An antibody Fv against an Aha1-like protein from Croceivirga radicis

The starting design is an antibody Fv that sits across loops, strands and a helix of its target, the Activator of Hsp90 ATPase homologue 1/2-like C-terminal domain-containing protein of Croceivirga radicis. All structures and changes in binding described here come from computation, not experiment.

Target, possibly one domain of the protein: MLNKDSFHLTRTANAQHTLLWETYTNPDHIKHWNYPSYDWKCIDIEVNLKEGGFFKCKLQSVKDDFLLEFNAVFNKVITNRLLDFTESYGRNFIMEFTPNENGCIIMHKADYESQNSVKVQQEYISLIIDNYITYSEKLQQSLL

Starting design: VH: QVQLQESGPGLVAPSQSLSITCTVSGFLDIFDAINWVRQPPGKGLEWLGMISVSGSTAYNSALKSRLSISKDNSKSQVFLKMNSLHTDDTARYYCARSYLYLIEYWGQGTTLTVSS VL: DIVLTQSPASLSASVGETVTITCRASGNIYDKLAWYQQKQGKSPQLLVYYADDLEDGVPSRFSGSGSGTQYSLKINSLQPEDFGSYYCQHTRFVPLTFGGGTKLEIK

Folding the sequences together gives this model.
Amino acid sequence: MLNKDSFHLTRTANAQHTLLWETYTNPDHIKHWNYPSYDWKCIDIEVNLKEGGFFKCKLQSVKDDFLLEFNAVFNKVITNRLLDFTESYGRNFIMEFTPNENGCIIMHKADYESQNSVKVQQEYISLIIDNYITYSEKLQQSLL
Amino acid sequence: QVQLQESGPGLVAPSQSLSITCTVSGFLDIFDAINWVRQPPGKGLEWLGMISVSGSTAYNSALKSRLSISKDNSKSQVFLKMNSLHTDDTARYYCARSYLYLIEYWGQGTTLTVSS
Amino acid sequence: DIVLTQSPASLSASVGETVTITCRASGNIYDKLAWYQQKQGKSPQLLVYYADDLEDGVPSRFSGSGSGTQYSLKINSLQPEDFGSYYCQHTRFVPLTFGGGTKLEIK
């Protein structure tokens, strides 16, 4: 059975929660932030945004043909507020979008993979969330 | 906690084939891969190749024509095959687990001697 | 393929000294560099990743630095247990090549 310990991350984003929802769930946006470094790109993104729907993508190394696949099923979708999804090896993820006066509070829960260093996993998860927020904040500014 | 255990034939004749097995505790993250690395006696480390959880493989460019990496998920095992062995293939062979290319955990290694 | 050139190939130093080992890449690896320590008869162990991040449990006398194509591992105040070999490896893209190694001998 998978490790139930998880990483909890909170960030404040200077963007509207509806924009943050859109950038998190739309493949046209996801490809711009969902990578651990510039050595990878996120491709073949498919999102069926409903309870029981799927989220699929691949990370492709930019200099070779090595691929990493991510496949998940949405357990709960509350538009503009909550995503709860479980990837194909049983790890659960939660994203919460709580609007405030100046933007949005992002709360993220990510189950640890039990075989890898907690510190490395925390650094990866934080990087991805910070990429996402940075992309969304830039997009928000471009719309003003 | 990661555990990796290599097992292999120990001694093989030249021109024969090598098969080494790595027994791995868990393949649970999509970003994990098992790497093979060798070290000839008194020499440095040489990366041989890797296989991801989804079965994607990559190989050392100079050795690619002689290498094959495969896995059996039901036994939590990864296999290194190398054909057309030379005495220069004498080395300690490690399997090692990486996350997004970063190798963090190594097995103890198993020694292969290629000799008549 | 990225070629990593380590220097020096071997090094002798006394307990308490500070040493620096360098790793030069044939192309920009964007801080995707790891350092490993290998003691005699043992498997390699990760010391530093992403050029300057210290692995948990590694003493603070170890530090990594560099960017682009030039990287260094520094060991302050050498201890007897630091004897062994050191390897750099890039983690940017396959093949994930190693440097040639540096053998550190403690006088």
């Amino acid at each position: 059975m998978l490790n139930k310990d998880s990483f909890h991350l909170t960030r404040t984003a200077n963007a509207q929660h509806t924009l943050l929802w859109e950038t998190y769930t739309n493949p046209d946006h996801i490809k711009h932030w969902n990578y651990p470094s510039y050595d990878w790109k996120c491709i073949d993104i498919e999102v069926n945004l409903k309870e029981g729907g799927f989220f699929k993508c691949k990370l492709q190394s930019v200099k070779d043909d090595f691929l990493l696949e991510f496949n998940a099923v949405f357990n709960k979708v509350i538009t503009n507020r909550l995503l709860d999804f479980t990837e194909s090896y049983g790890r659960n993820f939660i994203m919460e979008f709580t609007p405030n006066e100046n933007g949005c509070i992002i709360m993220h829960k990510a189950d640890y993979e039990s075989q890898n260093s907690v510190k490395v996993q925390q650094e990866y998860i934080s990087l991805i969330i910070d990429n996402y927020i940075t992309y969304s904040e830039k997009l928000q500014q471009s719309l003003l | 906690q990661v555990q990796l255990q290599e097992s292999g034939p120990g001694l093989v004749a030249p021109s024969q084939s090598l098969s080494i097995t790595c027994t791995v505790s868990g393949f649970l993250d999509i970003f994990d891969a098992i790497n093979w690395v060798r070290q000839p006696p008194g020499k440095g480390l040489e990366w041989l190749g890797m296989i991801s959880v989804s079965g994607s493989t990559a190989y050392n460019s100079a050795l690619k024509s002689r290498l094959s990496i495969s896995k059996d998920n039901s036994k939590s095992q990864v296999f290194l095959k190398m054909n057309s062995l030379h005495t220069d293939d004498t080395a300690r062979y490690y399997c090692a687990r990486s996350y997004l290319y970063l190798i963090e955990y190594w097995g103890q290694g198993t020694t292969l001697t290629v000799s008549s | 393929d990225i070629v990593l050139t380590q220097s020096p190939a071997s090094l002798s130093a006394s307990v308490g000294e500070t040493v620096t080992i360098t790793c030069r890449a044939s192309g920009n690896i964007y801080d995707k560099l790891a350092w490993y320590q290998q003691k005699q008869g043992k498997s390699p162990q990760l010391l530093v990743y992403y050029a300057d991040d210290l692995e948990d449990g590694v003493p603070s006398r170890f530090s990594g630095s560099g960017s682009g194509t030039q990287y260094s591992l520094k060991i302050n105040s050498l201890q007897p247990e630091d004897f062994g070999s050191y390897y750099c490896q890039h983690t940017r893209f396959v093949p994930l090549t190693f440097g040639g190694g540096t053998k550190l001998e403690i006088k």

The prefixes H: and L: mark the antibody's heavy and light chains, each numbered sequentially, and unprefixed residue numbers belong to the target. In CDR-H1, H:Ile30 lies against Glu69, Phe70 and Tyr89, and H:Phe31 against Leu59, Leu68 and Tyr124. CDR-H2 gathers around Phe66, while CDR-H3 reaches Trp40 and the helix bearing Val120 and Tyr124. The light chain meets that helix too, and L:Arg92 forms a salt bridge with Asp39.

The first design changes H: threonine 57 to histidine, at a CDR-H2 position that only grazes Phe66. It scores about level with the start, which remains the running best. Histidine also just brushes the ring, suggesting that this position is too peripheral for the extra bulk to matter.

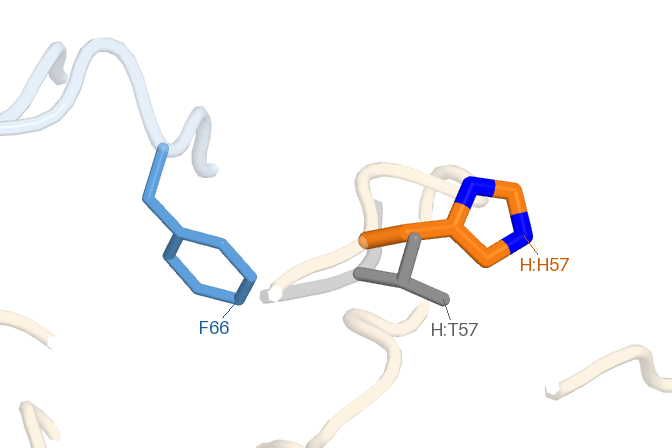
H: threonine 57 to histidine beside Phe66, with the old side chain gray, the new one orange and the target blue. The close-ups each come from a single predicted structure, whose polar contacts are dashed; the text counts only contacts that most of the models share.

The next substitution is H: tyrosine 99 to tryptophan, where the CDR-H3 tyrosine rests against Asn116, Val120 and Tyr124. This is expected to hurt and is not kept. The complex cannot be modelled reliably, so new contacts are unknown, but an indole may be too broad for the space beside the helix.

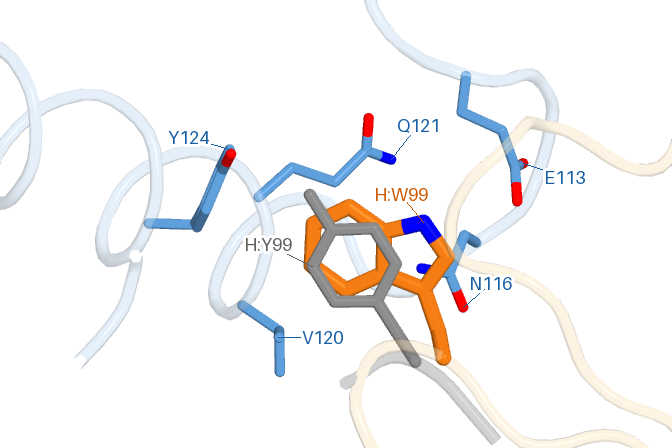
H: tyrosine 99 to tryptophan, with Glu113, Asn116, Val120, Gln121 and Tyr124.

In CDR-L1, L: lysine 32 to serine shortens a side chain that skims Ser37 and Asp39. The design scores below the running best, and its placement on the target is uncertain. Such light contact explains little, although a positive charge near Asp39 could be useful without a close salt bridge.

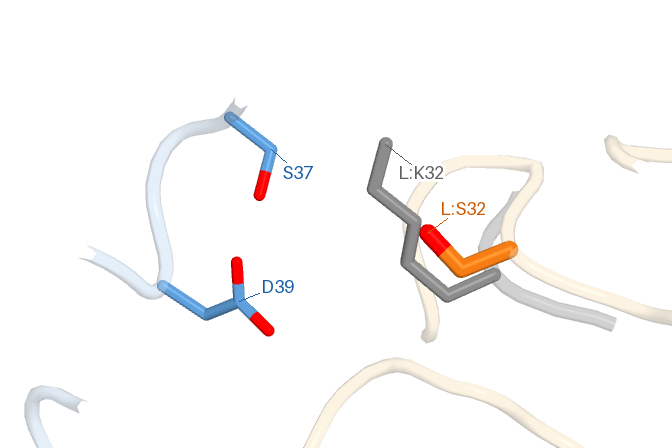
L: lysine 32 to serine, near Ser37 and Asp39.

H: phenylalanine 27 to asparagine alters a CDR-H1 residue with no lasting target contact. The result is expected to be a weaker binder, and the start is retained. No dependable complex emerges, and contacts offer no explanation. An aromatic residue here often supports CDR-H1 from within, so the loop may lose its shape.

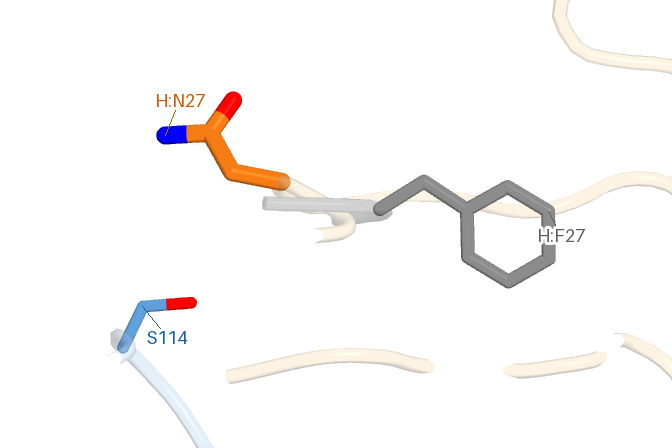
H: phenylalanine 27 to asparagine, with Ser114.

In CDR-H2, H: valine 53 to serine replaces a nonpolar side chain lying against Tyr89. The design is superior by the score and becomes the running best. Serine makes a hydrogen bond to Tyr89, and L:Tyr49 gains contact with Lys119, while H:Tyr101 and the L:Val94 backbone lose hydrogen bonds to Asp64. Tyrosine offers a hydroxyl as well as a ring, and a small polar partner seems to suit it here.

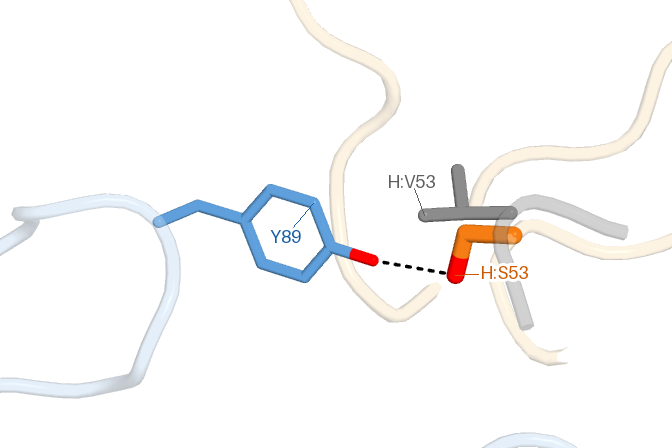
H: valine 53 to serine, beside Tyr89.

H: aspartate 32 to glutamate lengthens a CDR-H1 acid that hydrogen-bonds to Asn116 and lies near the like-charged Glu113. It scores below the running best and is dropped. Glutamate loses the Asn116 bond and presses against Glu113. Bringing the negative charges together at the cost of that bond probably outweighs the recovered hydrogen bond between L:Val94 and Asp64.

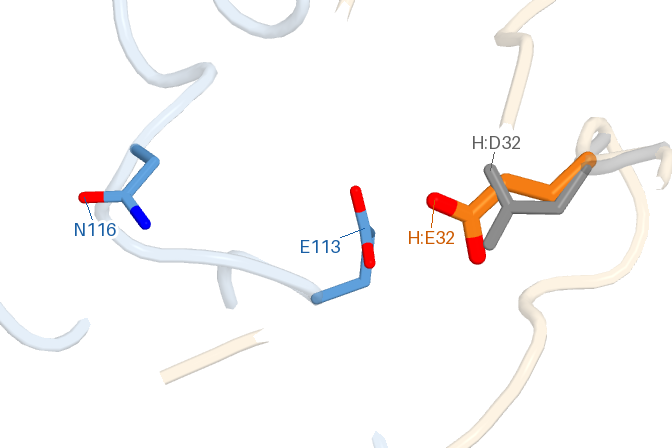
H: aspartate 32 to glutamate, with Glu113 and Asn116.

Another design combines H: aspartate 29 to threonine with H: leucine 100 to arginine. The aspartate forms a salt bridge with Arg91 and touches Glu113, while the leucine nestles against Pro36 and Tyr124. The pair is expected to hurt greatly and is discarded. With no trustworthy structure and neither change tried alone, the cause could be the missing salt bridge, a charge placed in a nonpolar patch, or both.

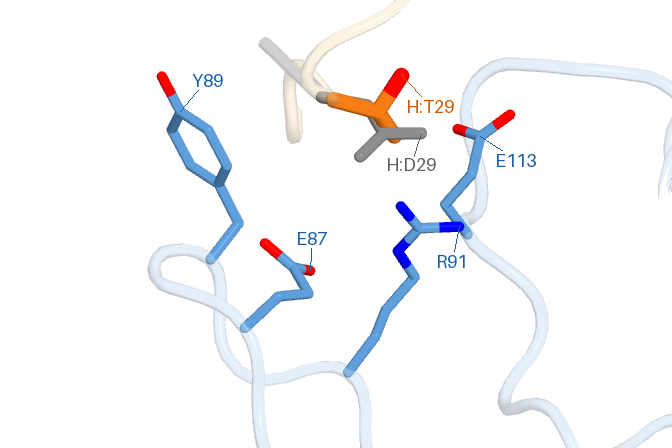
H: aspartate 29 to threonine, with Glu87, Tyr89, Arg91 and Glu113.

H: tyrosine 105 to aspartate is then paired with L: tyrosine 49 to tryptophan. In the running best, the heavy-chain tyrosine touches Gln115 and hydrogen-bonds to its backbone, and the light-chain framework tyrosine lies on Lys119 and Val120. This design is far inferior by the score and is set aside. Its binding mode is unresolved. Aspartate may be too short to reach Gln115, or tryptophan too bulky beside the helix, but the effects cannot be separated.

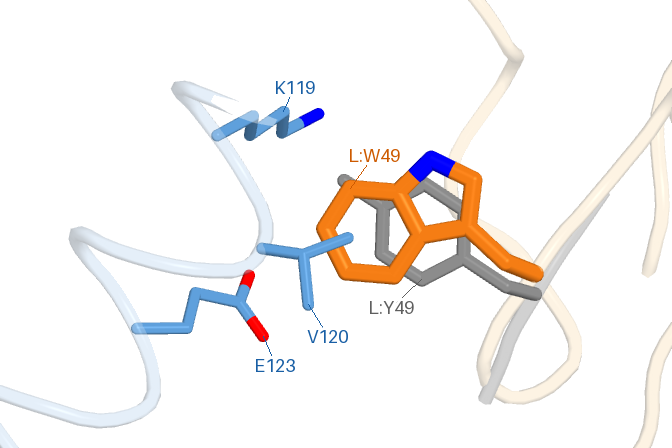
L: tyrosine 49 to tryptophan, with Lys119, Val120 and Glu123.

L: tyrosine 49 to aspartate, made alone, replaces the same ring on Lys119 and Val120. It is expected to be a much weaker binder, so tyrosine stays. Again the antibody cannot be placed with confidence. Although aspartate might attract Lys119, it offers little surface to Val120 and puts an acid near Glu123, either of which could be costly.

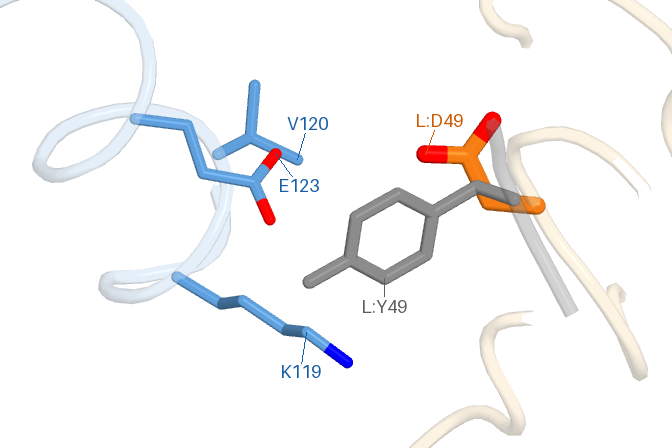
L: tyrosine 49 to aspartate, with Lys119, Val120 and Glu123.

In CDR-H1, H: leucine 28 to serine changes a residue in only glancing contact with Tyr89. The design scores far above the running best and takes its place. Serine lies against Glu113 and Gln115, H:Ser25 gains a hydrogen bond to Gln115, and H:Leu100 meets Trp40. Lost are the contact of H:Ile30 with Tyr89, the hydrogen bond from H:Ser52 to the Leu67 backbone, and the salt bridge of H:Arg97 with Glu113. The spread of changes suggests that a small polar residue lets the loop resettle against this polar stretch of the target.

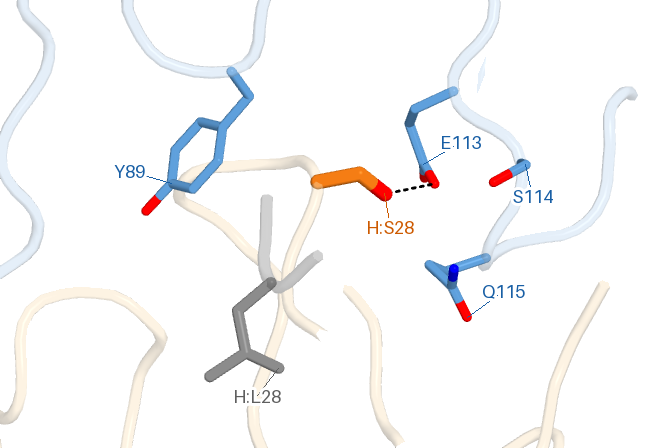
H: leucine 28 to serine, with Tyr89, Glu113, Ser114 and Gln115.

L: valine 94 to proline affects a CDR-L3 residue that now only brushes Lys63 and Asp64. It is expected to help and joins the running best. Proline makes only marginal contact with Asp64, so contacts do not account for the gain. Its ring restricts the backbone and may steady the loop.

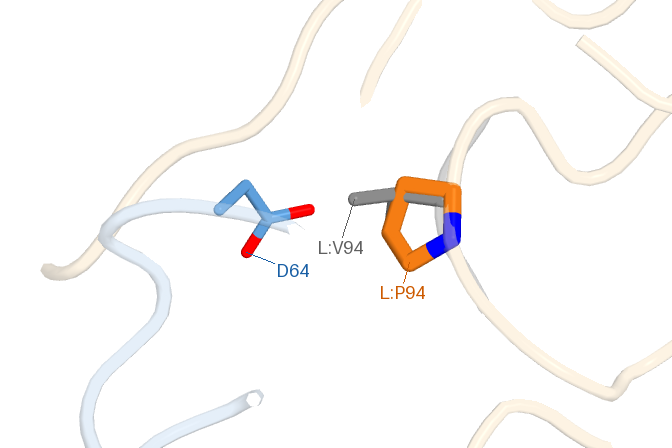
L: valine 94 to proline, beside Asp64.

In CDR-H3, H: glutamate 104 to methionine replaces an acid that hydrogen-bonds to the side chain and backbone of Ser117. The design is roughly equal by the score, leaving the running best unchanged. Methionine leans on Val120 instead, and H:Ile30 loses touch with Leu68. The new nonpolar contact apparently about repays what is lost.

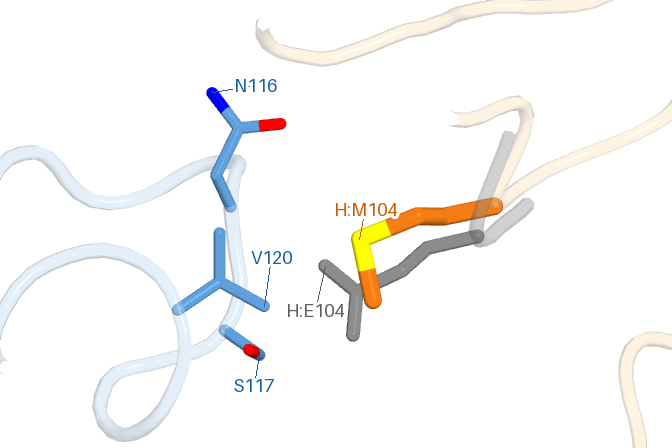
H: glutamate 104 to methionine, with Asn116, Ser117 and Val120.

H: alanine 33 to valine is next combined with H: glutamate 104 to methionine. The CDR-H1 alanine has no persistent target contact, and the glutamate has its hydrogen bonds to Ser117. This design is expected to be a stronger binder, and both substitutions enter the running best. Valine reaches Phe66, and methionine touches Ser117 and Val120. H:Ser52 regains its bond to the Leu67 backbone and H:Tyr99 meets Gln121, while H:Ile30 leaves Leu68. Since methionine alone makes little difference, the gain probably comes from valine filling space beside Phe66, though it may need methionine to do so.

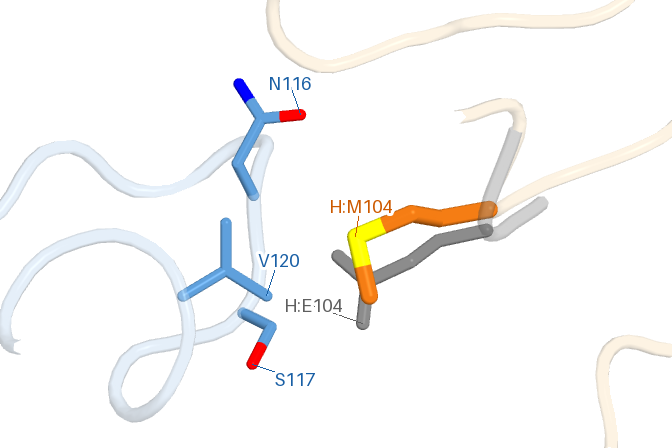
H: glutamate 104 to methionine in the paired design, with Asn116, Ser117 and Val120.

H: serine 53 to tyrosine puts a ring in place of the side chain hydrogen-bonded to Tyr89. The design scores below the running best, so serine stays. The new tyrosine rests against Tyr89 without that bond. As with valine, contact alone seems to be worth less here than a short polar link.

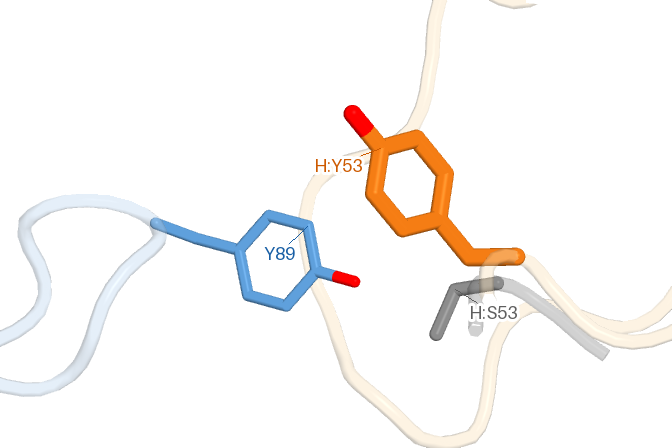
H: serine 53 to tyrosine, beside Tyr89.

The best design overall carries H: leucine 28 to serine, H: alanine 33 to valine, H: valine 53 to serine, H: glutamate 104 to methionine and L: valine 94 to proline. It scores far above the start, and its interface is modelled with confidence.

Final design: VH: QVQLQESGPGLVAPSQSLSITCTVSGFSDIFDVINWVRQPPGKGLEWLGMISSSGSTAYNSALKSRLSISKDNSKSQVFLKMNSLHTDDTARYYCARSYLYLIMYWGQGTTLTVSS VL: DIVLTQSPASLSASVGETVTITCRASGNIYDKLAWYQQKQGKSPQLLVYYADDLEDGVPSRFSGSGSGTQYSLKINSLQPEDFGSYYCQHTRFPPLTFGGGTKLEIK

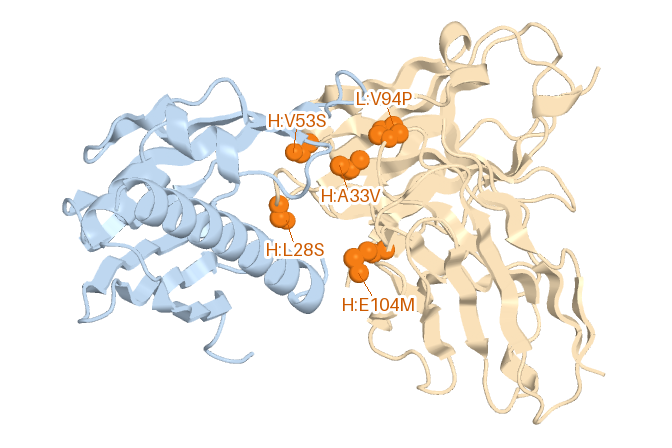
The final complex, with the target pale blue, the antibody pale orange and the side chains that differ from the start as orange spheres.

The predictions favor a binder that covers this target's nonpolar patches with closely fitting side chains. H:Val33 and H:Met50 meet Phe66, H:Leu100 and H:Tyr101 meet Trp40, and H:Ile30 and H:Phe31 lie on the strands, although several of these are never varied alone. Along the helix, tyrosine is preferred at H:99 and L:49, while H:104 accepts glutamate or methionine. The polar edges favor short partners: serine at H:28 beside Glu113 and Gln115, serine at H:53 for Tyr89, and aspartate at H:32 for Asn116. Proline at L:94, phenylalanine at H:27 and lysine at L:32 are favored despite little direct contact.

The predictions disfavor a larger ring at H:99, a bulky residue at H:53, a longer acid near Glu113 and an acid at L:49. On the less certain evidence of paired substitutions, they also support keeping H:Asp29 opposite Arg91, H:Leu100 in its nonpolar patch and H:Tyr105 against the loop that carries Gln115 and Ser117.